# Fitting a nanobody to a DUF4286 family protein

The site on this target, a DUF4286 family protein, poses a problem of mixed chemistry. A helix and neighboring strands present aromatic and aliphatic side chains alongside histidines and a serine. A binder must cover the nonpolar surface without stripping water from polar groups that it cannot then pair.

The target sequence is: MLIYNTTFQVDDAVHDNFLIWIKESYIPEVQKHGTLKAPRICRILSHRDDGSSYSLQWEVESSGLLHRWHMEQGVRLNDELTKIFKDKVVGFPTLMEIVE

The starting nanobody (VHH) is: AVQLQASGGGFVQPGGSLRLSCAASGFNFFFYSMGWFRQAPGKEREFVSAIRALLGTTYYADSVKGRFTISRDNSKNTVYLQMNSLRAEDTATYYCARTEFTDDDGVYIPEEYDVWGQGTQVTVSS

The predicted pose of the binder on its target:
């Protein structure tokens, strides 16, 4: 089991629009595909003068499945994010292994 | 626009070192495997090294194993090639490239790479 995390840096000018989009459009659409599961979105509590940061985490069973999701859905969704928010939202993905 | 910008080439004596960089823009770098290829005048383009997306598995041509190290920094959208113990035979134009799909066989095949940088010249000479 892997965790696919994206840390979003969000400019104040688009903050409310980003939260609406991520919760009401992005997360539901990714869940419908069925490859990425158990979404968790958290605000990162570190102080920033120029905006807010959010972590969105998904569970995925393998890196192969994550790559397939990217080809089938992720490319289009990333293009939509960039079209809507341009440079005011930037995402930094990481892939993590659970070591409990 | 999808772009790859290779840099860091130069002139170096045998036994020297260089670090090549390839900066990517216009695509989600995290999901793409990256390769380095080289071409000397009058020769065909040959595989040098590759690094897979996601898990970061590395691959090397036999001629460079133990001397070259590929790495990537996803926060900078950049792939690197650290070249140590350089030899005259390493003289070539070095190209970085990306591929969407990475099985073990495809990583070696130039035709599997869909976007190519302009290249950076490496010259190893006394």
């Amino acid at each position: 089991m892997l965790i696919y995390n994206t840390t979003f840096q969000v400019d104040d000018a688009v903050h409310d629009n980003f939260l609406i989009w991520i919760k009401e459009s992005y997360i539901p659409e990714v869940q419908k595909h069925g490859t990425l599961k158990a979404p968790r979105i958290c605000r990162i509590l570190s102080h920033r003068d120029d905006g807010s940061s959010y972590s969105l985490q998904w569970e995925v069973e393998s890196s192969g499945l994550l790559h397939r999701w990217h080809m089938e859905q992720g490319v289009r969704l990333n293009d939509e994010l960039t079209k809507i928010f341009k440079d005011k939202v930037v995402g930094f993905p990481t892939l993590m292994e659970i070591v409990e | 626009a999808v772009q790859l910008q290779a840099s860091g080439g130069g002139f170096v004596q045998p036994g020297g070192s260089l670090r090549l960089s390839c900066a990517a823009s216009g695509f989600n770098f995290f999901f793409y495997s990256m390769g380095w290829f080289r071409q000397a005048p009058g020769k065909e383009r040959e595989f040098v090294s590759a690094i897979r997306a996601l898990l970061g598995t590395t691959y090397y041509a036999d001629s460079v194993k133990g001397r070259f190290t590929i790495s990537r920094d996803n926060s900078k959208n950049t792939v690197y090639l650290q070249m140590n113990s350089l030899r005259a035979e390493d003289t070539a134009t070095y190209y970085c490239a990306r591929t969407e799909f990475t099985d073990d066989d495809g990583v070696y095949i130039p035709e599997e790479y869909d976007v190519w940088g302009q290249g950076t010249q490496v010259t190893v000479s006394s």

Numbering runs sequentially along each chain and follows no antibody scheme. At the start, the binder meets the target through Phe30 and Phe31 in its CDR1 loop, Leu54 and Leu55 in CDR2, and Glu100 in CDR3. Structures and outcomes here are computed rather than measured, with each effect drawn from comparing predicted interfaces. Each mutant is built on the best design so far, called the baseline. Edited residues always belong to the binder, and the residues they touch belong to the target.

1. The first mutant has tyrosine in place of Phe30 and lysine in place of Phe31. Phe30 lies against the target's Tyr4, Pro93, Thr94 and Leu95, and Phe31 against Tyr4, Leu66 and His70. Relative to the baseline, the pair makes a far poorer predicted binder. No reliable pose emerges. Adding a hydroxyl and a charge to a largely nonpolar patch is probably costly, though the two effects cannot be separated.

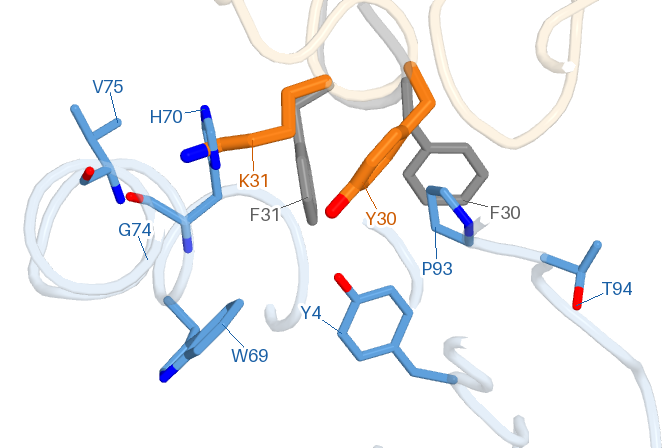
Tyrosine in place of Phe30 and lysine in place of Phe31, overlaid on the earlier pose near target Tyr4, His70 and Pro93, with old side chains gray, new ones orange and target residues blue. These views use one predicted model apiece and draw its polar contacts as dashes; the discussion ignores those that don't recur across predictions.

2. Next comes tyrosine in place of Leu55, which touches target Ser63. Evaluated for its effect on predicted binding, the edit is unfavorable. The binder's placement is uncertain, so we can only suppose that a rigid ring is awkward beside this serine.

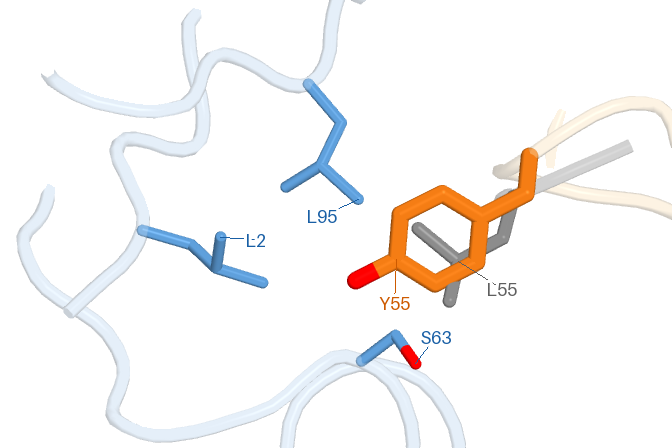
Tyrosine in place of Leu55, with target Leu2, Ser63 and Leu95.

3. This mutant has tryptophan in place of Phe31, which meets Tyr4, Leu66 and His70, and glutamate in place of Leu55, which meets Ser63. Assessed by prediction, it far outperforms the baseline, and both edits are carried forward. Trp31 keeps the old contacts and adds target His67, while Glu55 forms a hydrogen bond to Ser63. The larger ring plausibly covers more of the helix, and a carboxylate is a natural partner for a hydroxyl, but neither edit can take the credit alone.

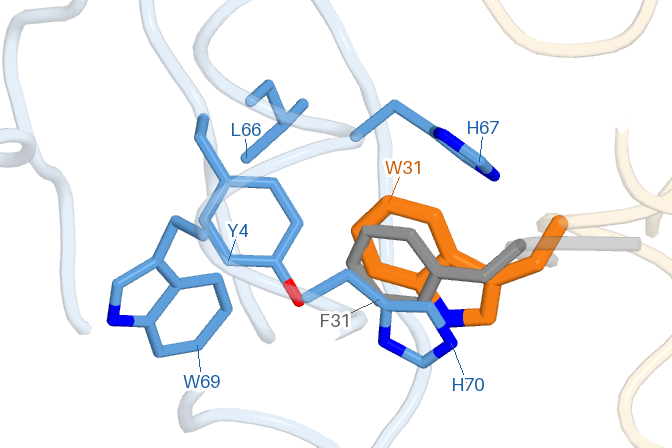
Tryptophan in place of Phe31, with target Tyr4, Leu66, His67, Trp69 and His70.

4. Consider tyrosine in place of Trp31, whose indole rests on Tyr4, Leu66, His67 and His70. Predicted binding suffers greatly, and tryptophan stays. There is no dependable pose to inspect, but an aromatic ring alone is apparently not enough. Tyrosine offers less nonpolar surface, and its hydroxyl may lack a partner.

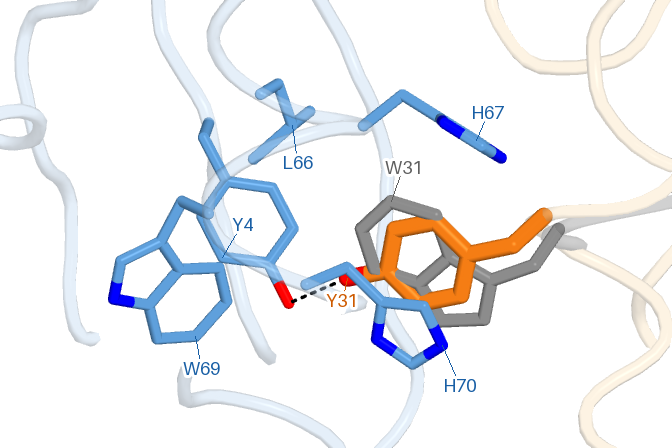
Tyrosine in place of Trp31, with target Tyr4, Leu66, His67 and His70.

5. Here we have arginine in place of Glu55, a hydrogen-bond partner of target Ser63. This binder is expected to bind far less avidly than the baseline, and its position on the target is unresolved. Arginine can also form hydrogen bonds, so its length or positive charge is the likelier problem. A limit on bulk would also fit the tyrosine of mutant 2.

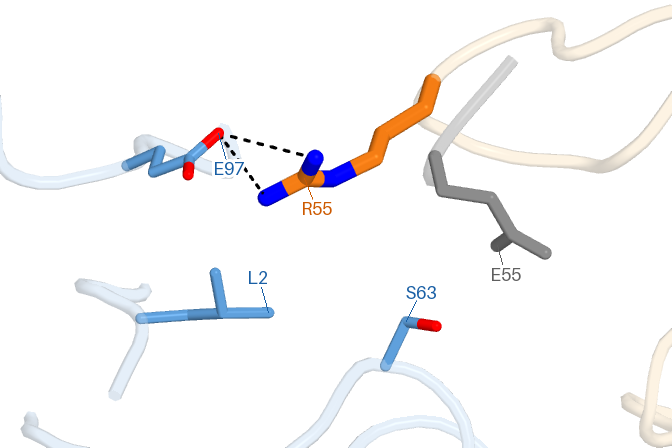
Arginine in place of Glu55, with target Leu2, Ser63 and Glu97.

6. Leucine in place of Trp31 comes with arginine in place of Glu100. The tryptophan spans Tyr4 and the target helix, and the glutamate makes a backbone hydrogen bond to His67. With these edits, predicted affinity falls sharply, and no trustworthy pose remains. The lost ring surface, the reversed charge or both could be responsible.

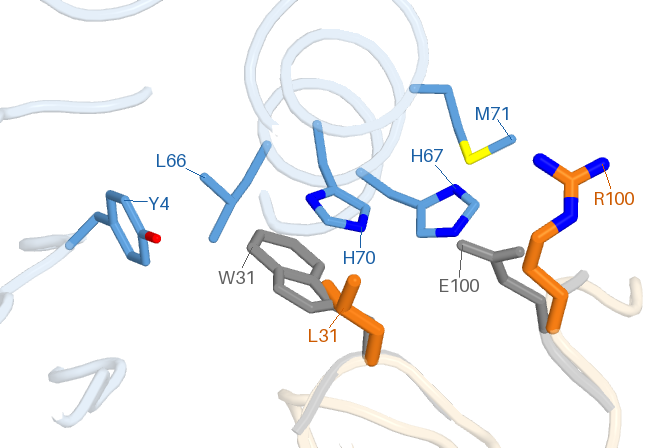
Leucine in place of Trp31 and arginine in place of Glu100, overlaid on the earlier pose near target Tyr4, His67, His70 and Met71.

7. Now take valine in place of Phe30 and serine in place of Trp31. The old rings share target Tyr4, with Phe30 extending over Pro93 to Leu95 and Trp31 over the helix. Relative to the baseline, the edits make a much poorer binder in the prediction. The new contacts cannot be read reliably, but such short side chains probably leave much of this surface uncovered.

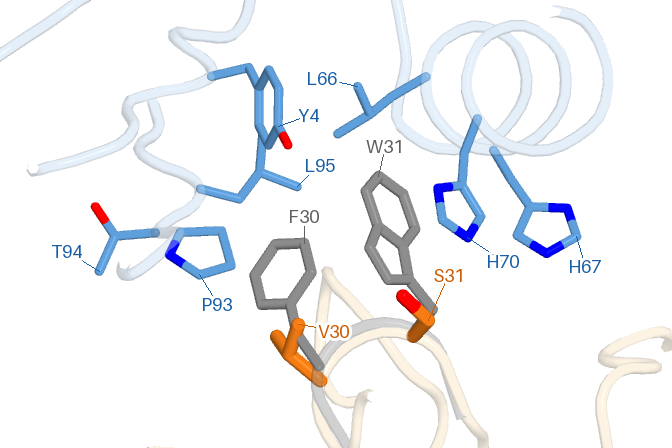
Valine in place of Phe30 and serine in place of Trp31, overlaid on the earlier pose near target Tyr4, Leu66, His70 and Pro93.

8. A single edit puts glutamine in place of Phe30, which contacts Tyr4, Pro93, Thr94 and Leu95. The computed verdict on binding is strongly unfavorable, and the binder finds no well-defined placement. This result isolates position 30. Aromatic rings pack well against proline and tyrosine, whereas a flexible amide probably loses its water here for little return.

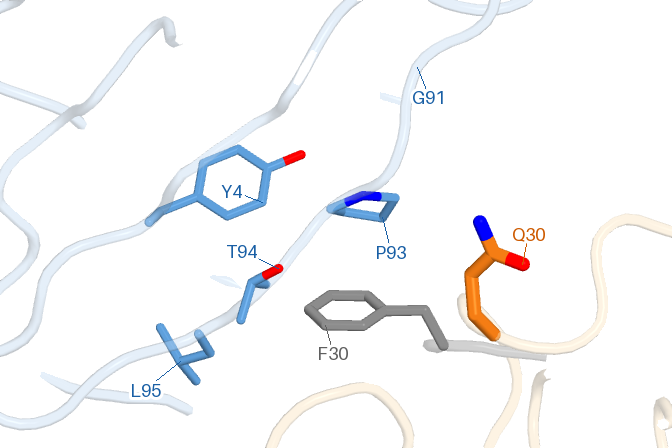
Glutamine in place of Phe30, with target Tyr4, Pro93, Thr94 and Leu95.

9. This mutant combines valine in place of Leu54 with histidine in place of Glu100. Leu54 sits against Ser63, Leu66 and His67, and Glu100 has its backbone hydrogen bond to His67. As modelled, the binder underperforms the baseline by a wide margin. With the pose in doubt, contacts offer no explanation. Valine may be too short to reach the helix, or histidine may disturb CDR3.

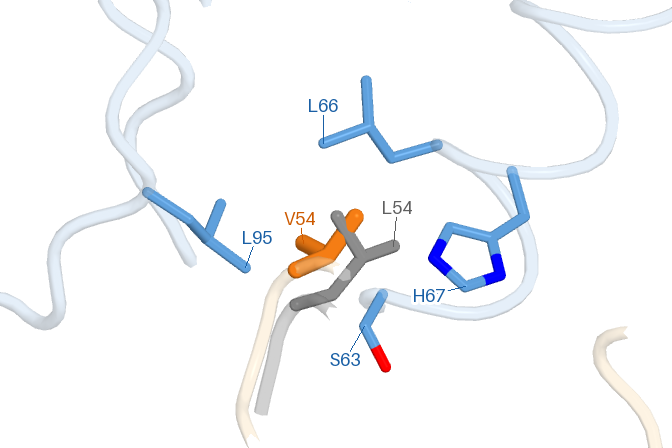
Valine in place of Leu54, with target Ser63, Leu66, His67 and Leu95.

10. Next are phenylalanine in place of Trp31, which touches Tyr4, Leu66, His67 and His70, and aspartate in place of Glu100, which bonds to His67. Predicted binding suffers, so mutant 3 remains the baseline. Phe31 keeps Tyr4, Leu66 and His70 but misses His67, and Asp100 touches Met71 without making the backbone hydrogen bond. Both side chains keep their chemical class while shrinking, which suggests that reach matters at one or both positions.

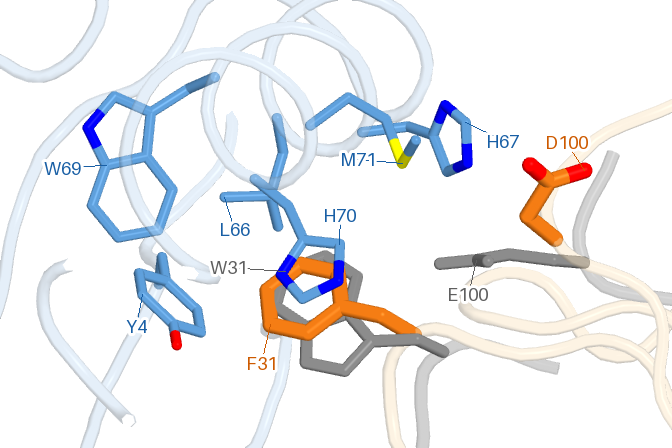
Phenylalanine in place of Trp31 and aspartate in place of Glu100, with target Tyr4, His67, His70 and Met71.

11. Methionine in place of Phe30 is paired with alanine in place of Glu100. The old residues contact the target's strands and His67, respectively. The mutant is predicted to bind much less avidly than the baseline, and it cannot be placed with confidence. Methionine is nonpolar but may substitute poorly for a flat ring, although the missing glutamate side chain could also account for the loss.

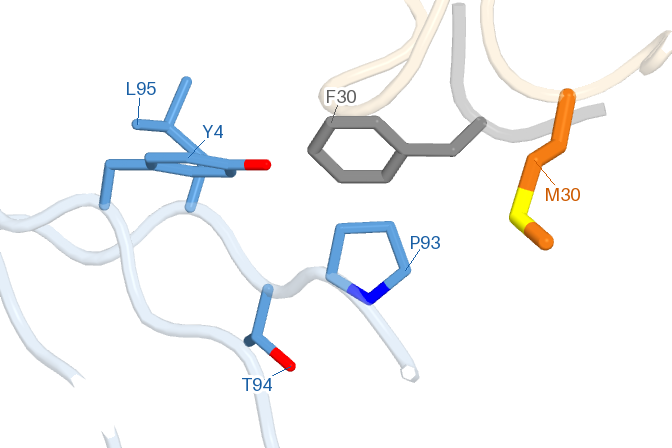
Methionine in place of Phe30, with target Tyr4, Pro93, Thr94 and Leu95.

12. Consider tyrosine in place of Thr102, a CDR3 residue with no consistent contact with the target. With this edit, predicted affinity rises sharply, and the mutant becomes the baseline. Tyr102 forms a hydrogen bond to Ser63 and lies against Ser63, Gly64 and His67. The binder's Trp31 also trades its contact with His67 for one with Trp69. Glycine has no side chain, so it probably leaves room for a ring to settle close to the helix, over surface that threonine does not reach.

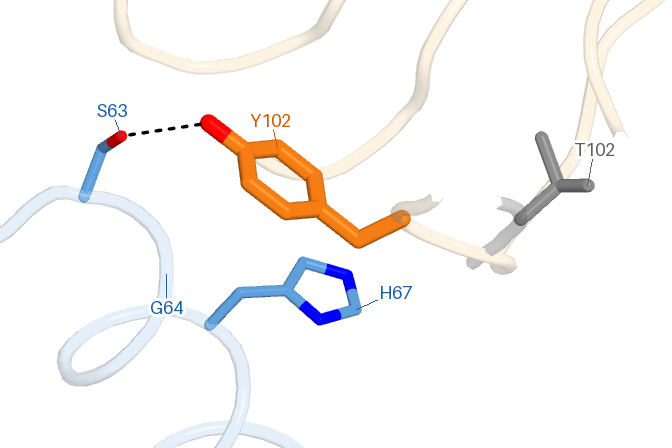
Tyrosine in place of Thr102, with the earlier binder overlaid on the mutant's pose near target Ser63, Gly64 and His67.

13. In CDR2, we have aspartate in place of Leu54 and alanine in place of Glu55. The leucine touches Ser63, Leu66 and His67, and the glutamate bonds to Ser63. Relative to the baseline, the result is a far poorer predicted binder, with no settled pose. Aspartate would bring a charge up against target Leu66, and alanine has no side-chain group to pair with Ser63. Either could be costly.

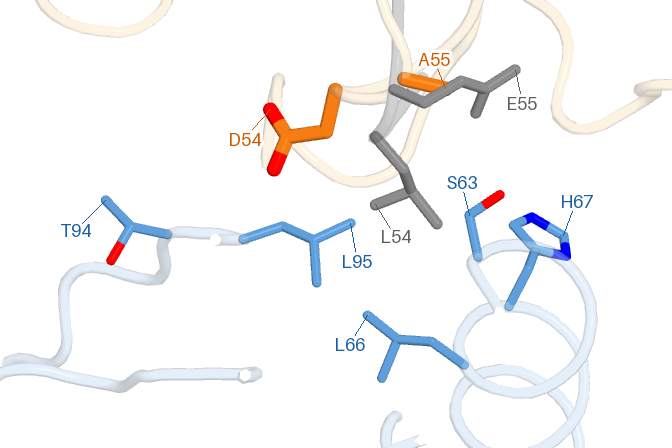
Aspartate in place of Leu54 and alanine in place of Glu55, overlaid on the earlier pose near target Ser63, Leu66 and His67.

14. This mutant has glutamine in place of Tyr102, which bonds to Ser63 and covers Ser63, Gly64 and His67. Evaluated for predicted binding, the edit is unfavorable, and tyrosine is kept. Gln102 touches only His67. Elsewhere in the binder, Glu55 gains packing against Ser63 and Trp31 loses Trp69. A flexible polar chain apparently cannot reproduce the fit of the ring and its hydrogen bond.

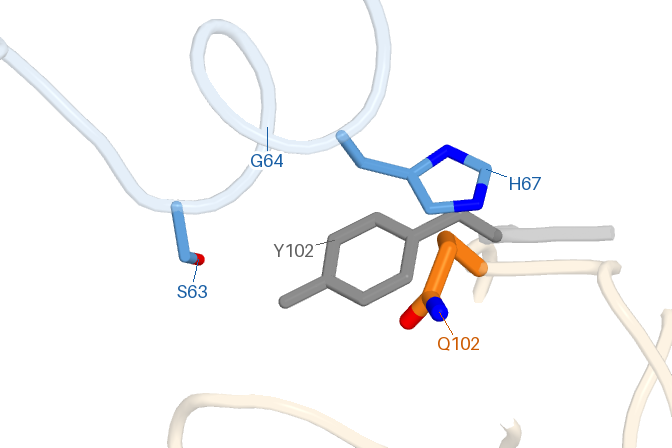
Glutamine in place of Tyr102, with target Ser63, Gly64 and His67.

15. Phenylalanine in place of Trp31 and aspartate in place of Glu100 return, now alongside Tyr102. In this baseline, Trp31 meets Tyr4, Leu66, Trp69 and His70, and Glu100 bonds to His67. The modelled binder underperforms the baseline. Phe31 loses Trp69, while Asp100 keeps the backbone hydrogen bond and touches Met71. The binder's Asn28, Tyr32 and Glu55 gain packing against His70, Met71 and Ser63, respectively, so added contacts need not mean a better design. Since the hydrogen bond survives here, its loss cannot explain both this result and mutant 10. The smaller ring is a plausible common cause, though it is not isolated.

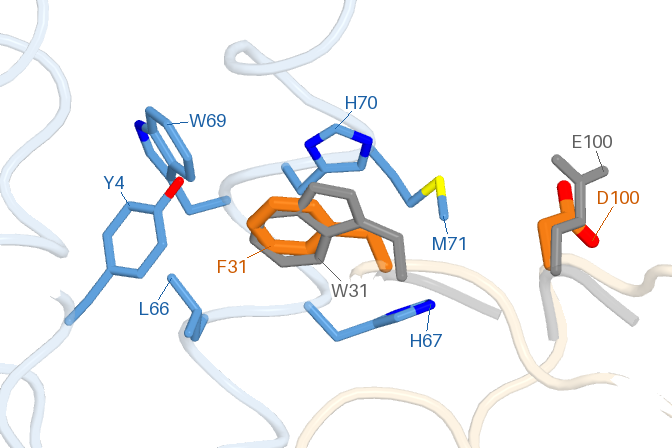
Phenylalanine in place of Trp31 and aspartate in place of Glu100, with target Tyr4, His67, Trp69 and Met71.

16. Now take isoleucine in place of Phe30, the ring on Tyr4, Pro93, Thr94 and Leu95. Predicted binding suffers badly, and phenylalanine stays. Ile30 retains only Pro93. The binder's Trp31 loses Trp69 and instead touches His67, with a backbone hydrogen bond to it. Together with the other edits at position 30, this suggests that the strands need a broad, flat side chain as well as a nonpolar one.

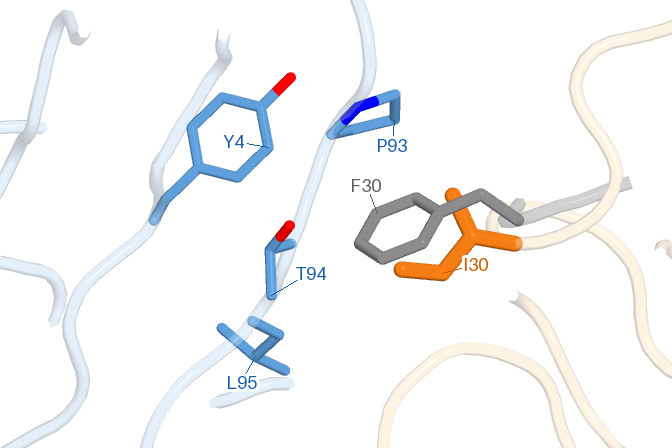
Isoleucine in place of Phe30, with target Tyr4, Pro93, Thr94 and Leu95.

17. Glutamine in place of Trp31 comes with glutamine in place of Tyr102. The first ring touches Tyr4, Leu66, Trp69 and His70, and the second Ser63, Gly64 and His67. This binder is expected to bind far less avidly than the baseline, and its pose is unreliable. The drop exceeds that of mutant 14, which has Gln102 alone, so losing the indole probably adds a cost of its own.

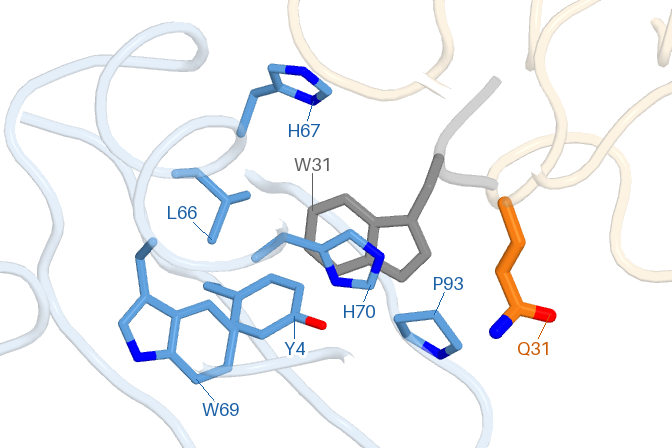
Glutamine in place of Trp31, with target Tyr4, Leu66, Trp69 and His70.

The best design overall is mutant 12, with tryptophan in place of Phe31, glutamate in place of Leu55 and tyrosine in place of Thr102. It is predicted to bind far better than the start, and its interface is modelled with confidence.

Its sequence is: AVQLQASGGGFVQPGGSLRLSCAASGFNFFWYSMGWFRQAPGKEREFVSAIRALEGTTYYADSVKGRFTISRDNSKNTVYLQMNSLRAEDTATYYCARTEFYDDDGVYIPEEYDVWGQGTQVTVSS

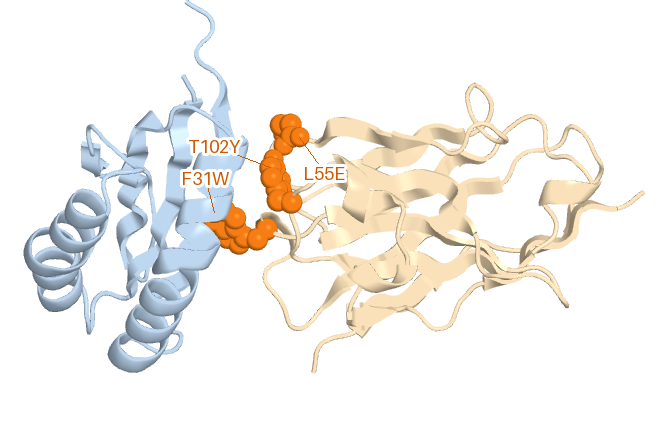
The whole final complex, with the target pale blue, the binder pale orange, and the binder's Trp31, Glu55 and Tyr102 side chains as orange spheres.

For this target, the predictions favor broad aromatic surfaces supported by hydrogen bonds to the helix. In CDR1, they favor phenylalanine at position 30, over the target's Tyr4 and Pro93 to Leu95, and tryptophan at 31, bridging Tyr4 and the helix. In CDR3, they favor tyrosine at 102, covering Gly64 and His67 and bonding to Ser63. The binder's Glu55 also bonds to Ser63, while Leu54 supplies nonpolar packing on the helix and Glu100 a backbone hydrogen bond to His67. The preferences at 54 and 100 are less certain, because neither position is edited alone. The predictions argue against smaller or more polar side chains at 30 and 31, a bulky or positive one at 55, and giving up the ring at 102.